# A nanobody against a Rhodococcus ANTAR domain protein

The binder covered a mostly helical surface on an ANTAR domain-containing protein from Rhodococcus sp. NBC_00297, including the helix near its C-terminus and the loops on either side. Every gain, loss and structure described here was a computational estimate rather than a measurement.

Target sequence: MSQHQPADSPDDTKQAARLRSALDHRRIEAMAVGIVMVIDDVGILEATARIAADAQRQGMDIHALAATICHTRIYP

Starting nanobody: QVQLQESGGGLVQAGGSLRLSCAASGSIISSSAMGWYRQAPGKQRELVAHSTTGGSTYYADSVKGRFTISRDNAKNTVYLQMNSLKPEDTAVYYCNANQFLRRSNFEFYWGQGTQVTVSS

Predicted complex (target, then binder):
Amino acid sequence: MSQHQPADSPDDTKQAARLRSALDHRRIEAMAVGIVMVIDDVGILEATARIAADAQRQGMDIHALAATICHTRIYP
Amino acid sequence: QVQLQESGGGLVQAGGSLRLSCAASGSIISSSAMGWYRQAPGKQRELVAHSTTGGSTYYADSVKGRFTISRDNAKNTVYLQMNSLKPEDTAVYYCNANQFLRRSNFEFYWGQGTQVTVSS
Repeated sequence: MSQHQPADSPDDTKQAARLRSALDHRRIEAMAVGIVMVIDDVGILEATARIAADAQRQGMDIHALAATICHTRIYP
Repeated sequence: QVQLQESGGGLVQAGGSLRLSCAASGSIISSSAMGWYRQAPGKQRELVAHSTTGGSTYYADSVKGRFTISRDNAKNTVYLQMNSLKPEDTAVYYCNANQFLRRSNFEFYWGQGTQVTVSS
């Protein structure tokens, strides 16, 4: 029982929020890939490539497209 | 034939409010998921708010609690109510309709954009 974590500081709280945001972005992007894999009946590499290409074509941040896909497909 | 026209942008002080409108030609609103996206200089368009035809809404974390998307199908119009505006909300705001196509082919229709500038 030798380790002791200091109490949360404002800087630690900001770092935790940044990490949580990055993980949420990863989850949404992975979910969008899974949706495309199922809808298009393609593997993970092709689904990822289609999302990236479409985001570039539309001038969208890739996370913006992923969130749009997830929201549109999960909640019709 | 599908056209989207945004309005309601402008210059506003931090803490202020604006309401954006997006008028659509044709019957696109009732059959499309509708969204608001924004683009700051040197960045790509990011999602701000999204509404499905079934009434589900989604907001980016940066705007939750401050922005509200709504639809008026009778007027073929989508709104974005923006409250407690911050300088970091400064961007061109685009209205978007996306339609379900078979497979993952989305048909995206974009408006021309309306500038929102929030001064400190």

Numbering ran sequentially along each chain, without an antibody numbering scheme. All mutations were in the binder, and each variant was built on and compared with the baseline, the best design up to that point.

## CDR2 and the CDR3 aromatics

The binder with H to Y at position 50 and Y to I at position 58 was predicted to underperform the baseline by far. In CDR2, H50 had touched target T68 and hydrogen-bonded to H71, while Y58 lay against target A67 and H71. The variant had no reliable pose, and either mutation could have disturbed this shared site.

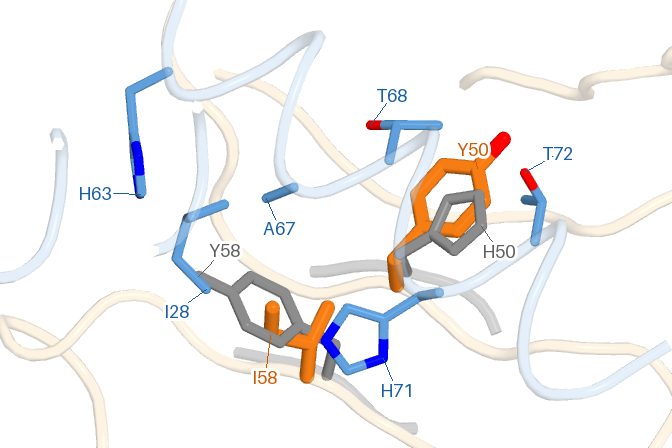
H50Y and Y58I near target A67, T68 and H71, with old side chains gray, new ones orange and target residues blue. In every panel, a dashed line is a polar contact in that particular model; a bond that most other predictions lack is treated as absent in the text.

What Y to V at position 58 and F to Q at position 108 produced was much weaker predicted binding. F108, in CDR3, had rested against target Q58, M60 and L65, a largely greasy patch that polar glutamine might suit poorly. With the ring at binder position 58 also gone and the pose uncertain, the cause stayed open.

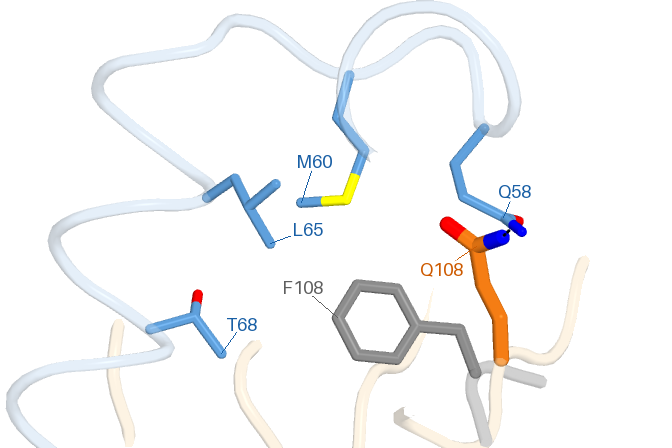
F108Q beside target Q58, M60 and L65.

Basically, T to Y at position 52 with F to L at position 108 pushed predicted binding sharply downward. T52 had touched target H71 and Y75 and hydrogen-bonded to the Y75 backbone, a reach that tyrosine could easily overshoot. Leucine kept position 108 hydrophobic but smaller. No dependable complex emerged to separate these effects.

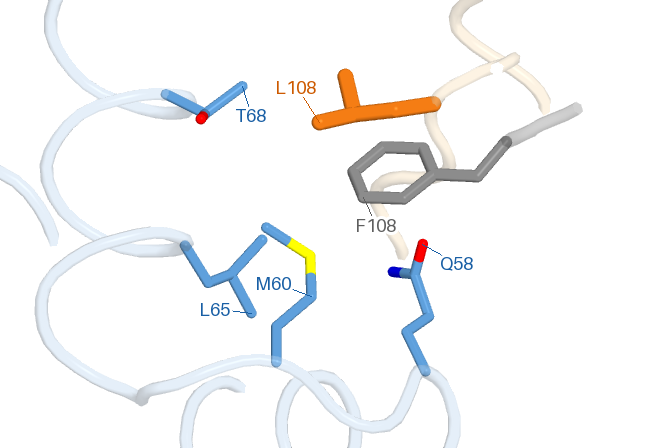
F108L beside target Q58, M60 and L65.

My read on S to A at position 51 with T to R at position 52 was a large predicted loss in affinity. S51 had only grazed target H71, so replacing T52 and its short hydroxyl-bearing side chain seemed the likelier cause. That remained an inference, as the variant could not be placed with confidence.

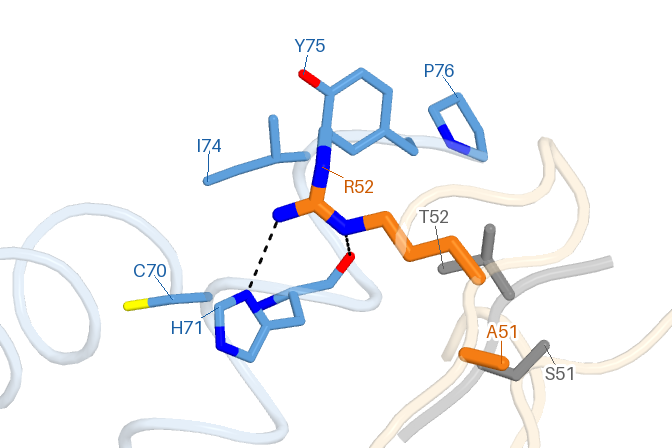
T52R and S51A near target H71, Y75 and P76.

The summary for S to D at position 56 with F to Y at position 100 was a major predicted setback. S56 had hydrogen-bonded to target H71 and touched Y75, and F100 had leaned on target T72 and R73. Added charge or an added hydroxyl might have been unwelcome, but the uncertain pose could not show which.

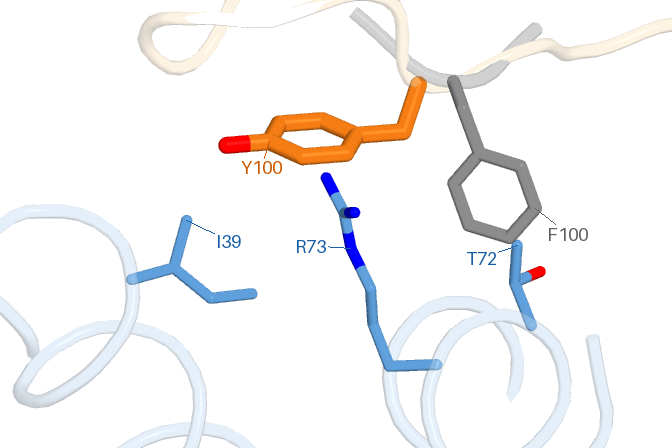
F100Y near target T72 and R73, with the variant laid onto the earlier design's pose.

The binder with Y to W at position 58 and F to G at position 108 was predicted to fall far short of the baseline. Tryptophan put a larger ring where tyrosine had met target A67 and H71, and glycine removed the side chain covering target M60 and L65. No trustworthy binding mode remained.

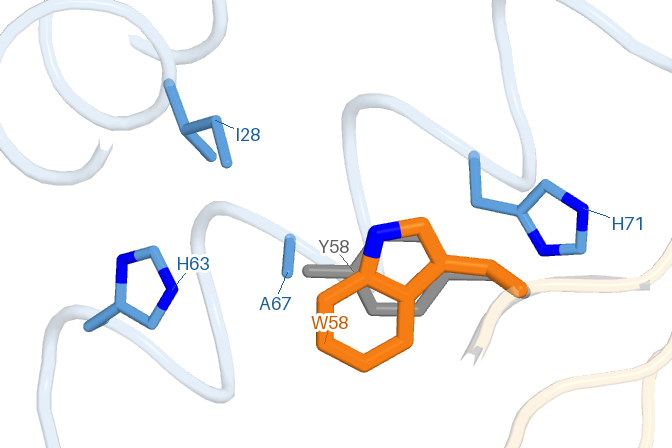
Y58W near target A67 and H71, with the variant laid onto the earlier design's pose.

On its own, Y to N at position 58 produced much weaker predicted binding, with no settled pose. This isolated the tyrosine, and suggested that a small polar amide could not replace its broad contact with target A67 and H71.

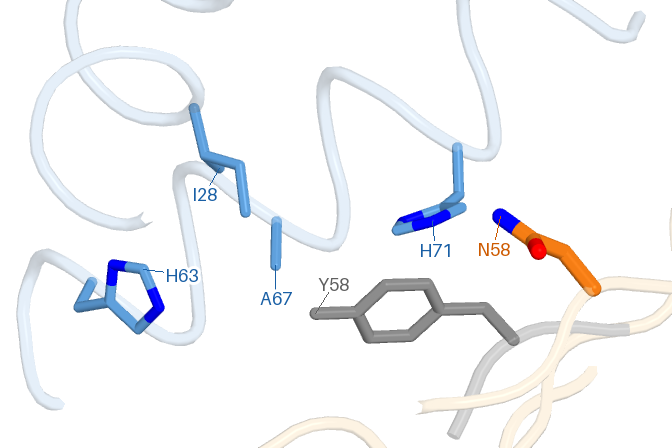
Y58N near target H63, A67 and H71.

## Around target T72 and R73

Basically, N to L at position 98 pushed predicted binding downward. N98, in CDR3, had made only glancing contact with target T68 and T72. Leucine settled against T72, but framework L47 lost its contact with target A67. The new hydrophobic contact may have come at the price of a shifted fit.

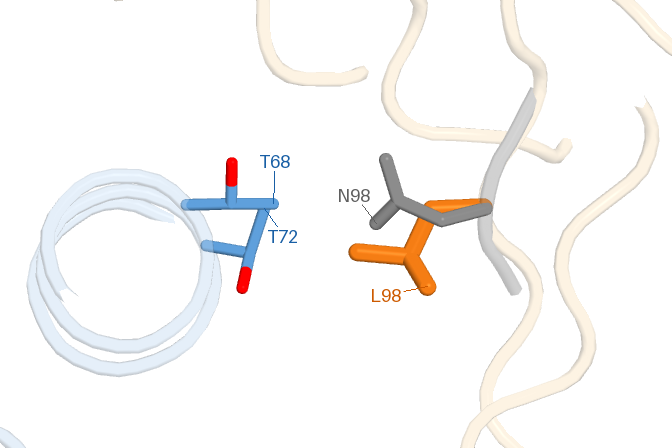
N98L beside target T68 and T72.

My read on R to S at position 103 with F to Y at position 106 was a predicted gain in affinity. R103 had touched target D40 and hydrogen-bonded to the I39 backbone and, through its own backbone, to R73. Serine only brushed these residues. F106 had rested on target I69 and T72; tyrosine kept the I69 contact and added a hydrogen bond to R73. That bond plausibly helped, though neither mutation was tested alone. Both entered the baseline.

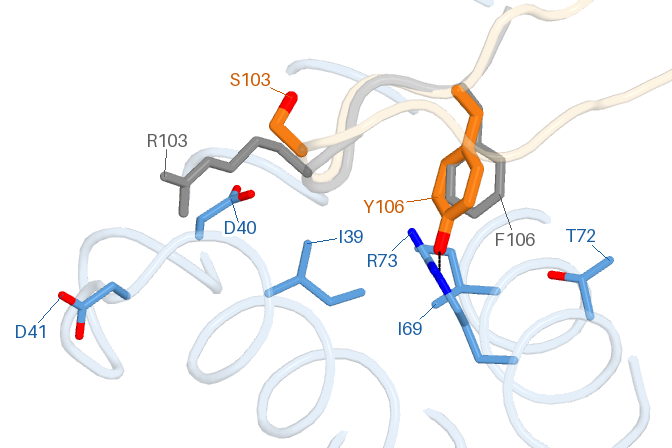
F106Y and R103S near target I39, D40, I69 and R73.

The summary for S to N at position 56 with Y to M at position 106 was a predicted setback. N56 traded the hydrogen bond to target H71 for one to the P76 backbone. M106 lost the bond to target R73 and merely skimmed T68, I69 and T72. CDR2 also rearranged: H50 gained a hydrogen bond to target T68, T52 touched P76 but lost its Y75 backbone bond, and Y58 left A67. The new contacts apparently did not repay the losses.

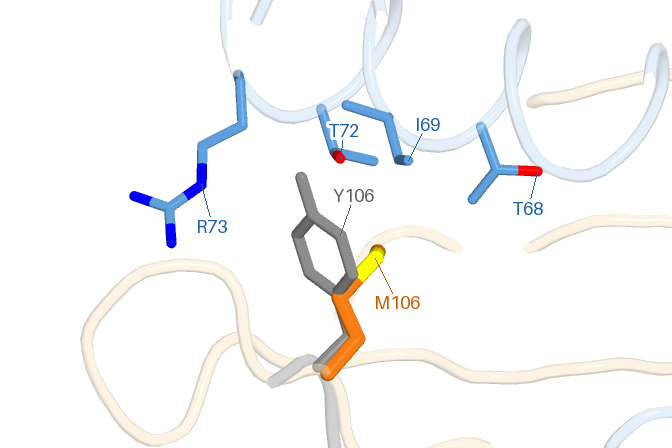
Y106M near target I69, T72 and R73.

## The CDR2 turn and neighboring loop contacts

The binder with G to P at position 54 was predicted to underperform the baseline badly, and its placement was unreliable. G54 had been only marginally in touch with target P76, so contacts did not explain the loss. Glycine permits backbone angles that proline forbids, and the CDR2 turn may have needed them.

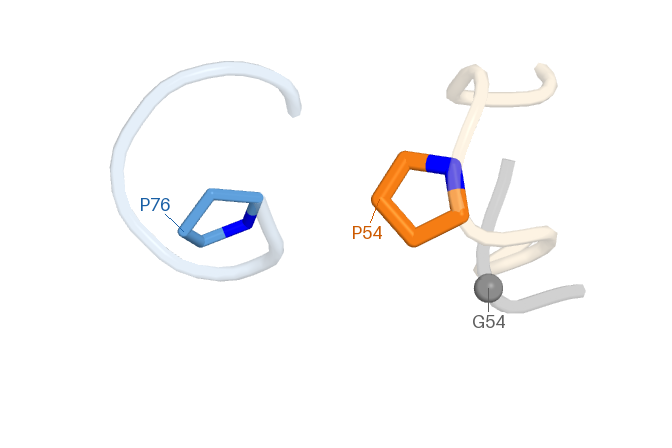
G54P beside target P76.

What F to K at position 100 and S to R at position 103 produced was far weaker predicted binding, without a credible pose. Lysine replaced a ring lying against target T72 and R73, and both mutations added positive charge near that arginine. Repulsion was plausible, although the starting design had accommodated R103.

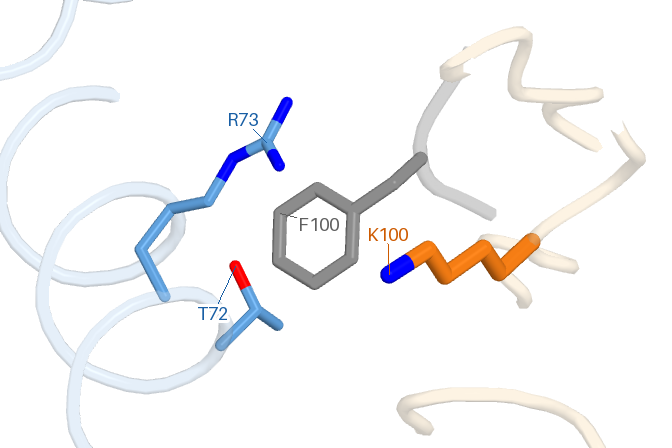
F100K near target T72 and R73, with the variant laid onto the earlier design's pose.

Basically, G to D at position 54 with S to R at position 103 drove predicted binding steeply downward. Both original residues had only light contacts, G54 with target P76 and S103 with I39, D40 and R73, and the variant gave no dependable structure. The turn may again have missed its glycine, but the arginine could not be excluded.

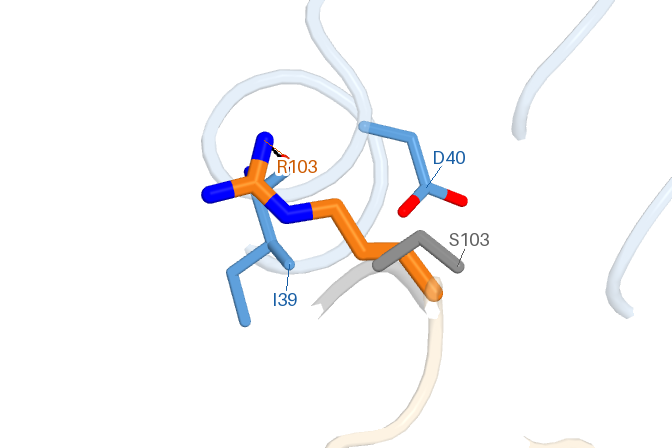
S103R near target I39 and D40.

My read on Y to S at position 58 was a large predicted loss in affinity, with the docking left uncertain. Serine kept a hydroxyl but had neither the reach nor the flat surface with which tyrosine covered target A67 and H71, which pointed to the ring as important.

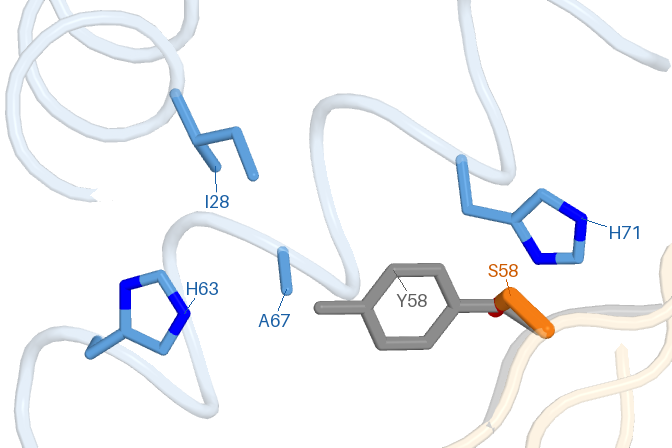
Y58S near target A67 and H71, with the variant laid onto the earlier design's pose.

The summary for F to R at position 100 was a severe predicted setback. No convincing complex formed in the model. Since the mutation stood alone, I inferred that a long, positive side chain was poorly suited to the space beside target T72 and the positively charged R73.

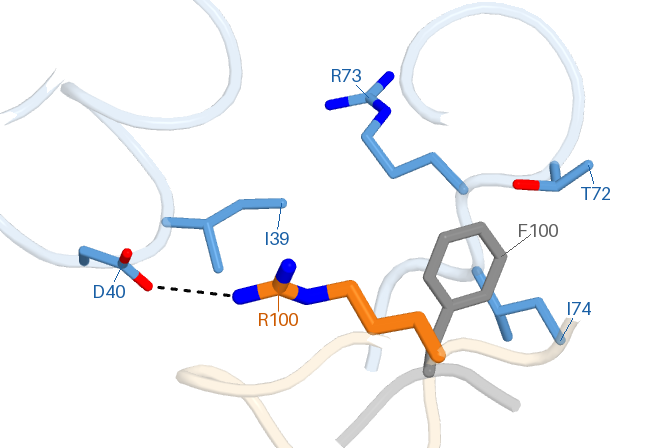
F100R near target D40, T72 and R73.

The binder with Y to K at position 58 was predicted to trail the baseline by a wide margin, and its pose was unresolved. Lysine had length, but a flexible, charged chain was probably a poor substitute for a ring against target A67 and H71.

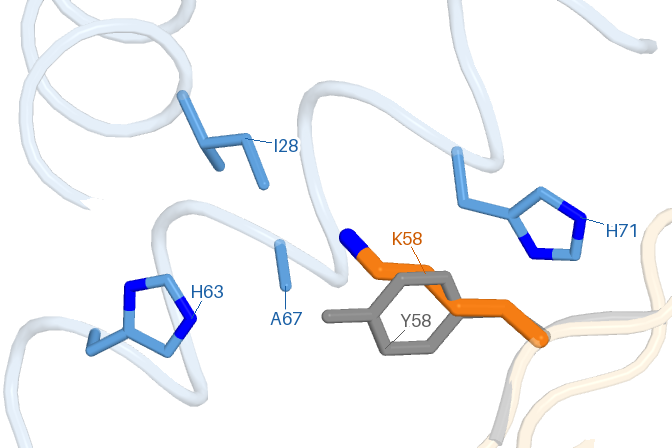
Y58K near target A67 and H71, with the variant laid onto the earlier design's pose.

## CDR3 between target D40 and R73

What F to T at position 100 produced was tighter predicted binding. Threonine kept the contact with target R73 and gave up T72, which binder Y106 now both touched and hydrogen-bonded to. A small, neutral residue may have left room for the tyrosine to settle, consistent with the poor showing of variants carrying tyrosine, lysine or arginine here. T100 joined the baseline.

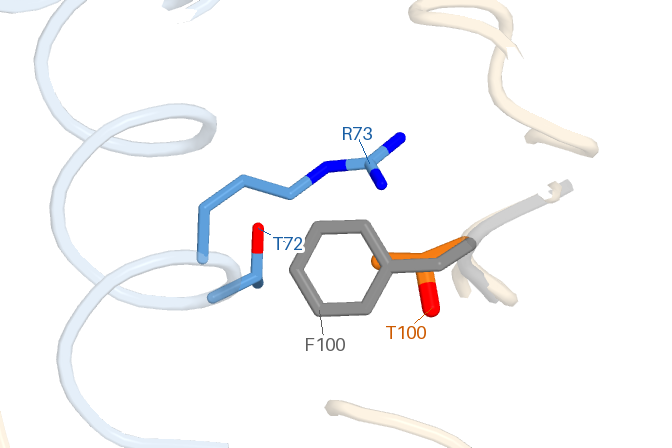
F100T beside target T72 and R73.

Basically, S to G at position 103 with S to P at position 104 pushed predicted binding far downward. G103 preserved the backbone hydrogen bond that S103 now made to target R73. S104 had touched target V36 and hydrogen-bonded to D40 through both backbone and side chain; proline, lacking an amide hydrogen and a hydroxyl, merely rested against D40. Binder L101 also lost its backbone bond to R73, Y37 its contact with A64, and S56 its close fit against H71. Proline seemed the likelier cause, though it was not isolated.

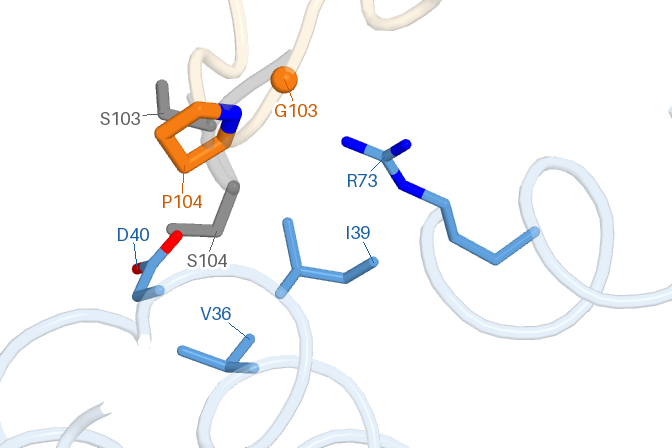
S104P and S103G near target V36, D40 and R73.

## The resulting interface

The best design carried F to T at position 100, R to S at position 103 and F to Y at position 106. It was predicted to bind far better than the start, with moderate confidence in the modelled interface.

Final nanobody: QVQLQESGGGLVQAGGSLRLSCAASGSIISSSAMGWYRQAPGKQRELVAHSTTGGSTYYADSVKGRFTISRDNAKNTVYLQMNSLKPEDTAVYYCNANQTLRSSNYEFYWGQGTQVTVSS

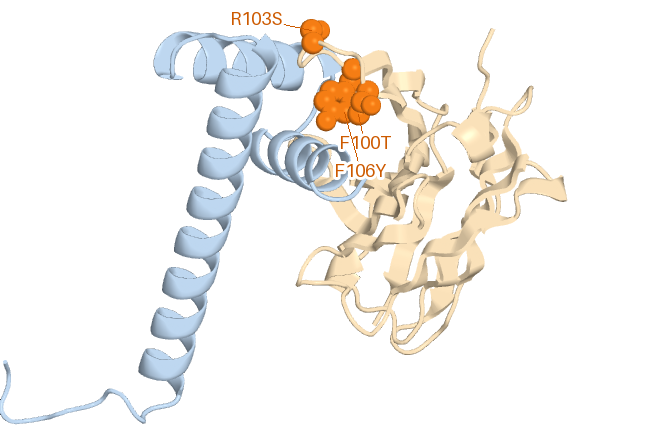
The whole final complex, with the target pale blue, the binder pale orange and side chains differing from the start as orange spheres.

Around target H71, the predictions favored keeping CDR2 intact: tyrosine at binder position 58, glycine at 54, and H50, T52 and S56 as hydrogen-bonding partners. The evidence was clearest for Y58 and G54, since the others changed only in pairs.

Along target I69, T72 and R73, they favored a small neutral residue at binder position 100 and tyrosine at 106, offering both a ring and a hydroxyl, alongside serine at 103. Target D40 appeared to want hydrogen-bond donors like those of S104. The patch around target M60 and L65 was covered by F108, also changed only in pairs, with support from the untested framework residues Y37, Q44, R45 and W110.

The predictions argued against long positive side chains at position 100, leucine at 98, proline at 54 and probably 104, and every tested replacement of the binder's Y58.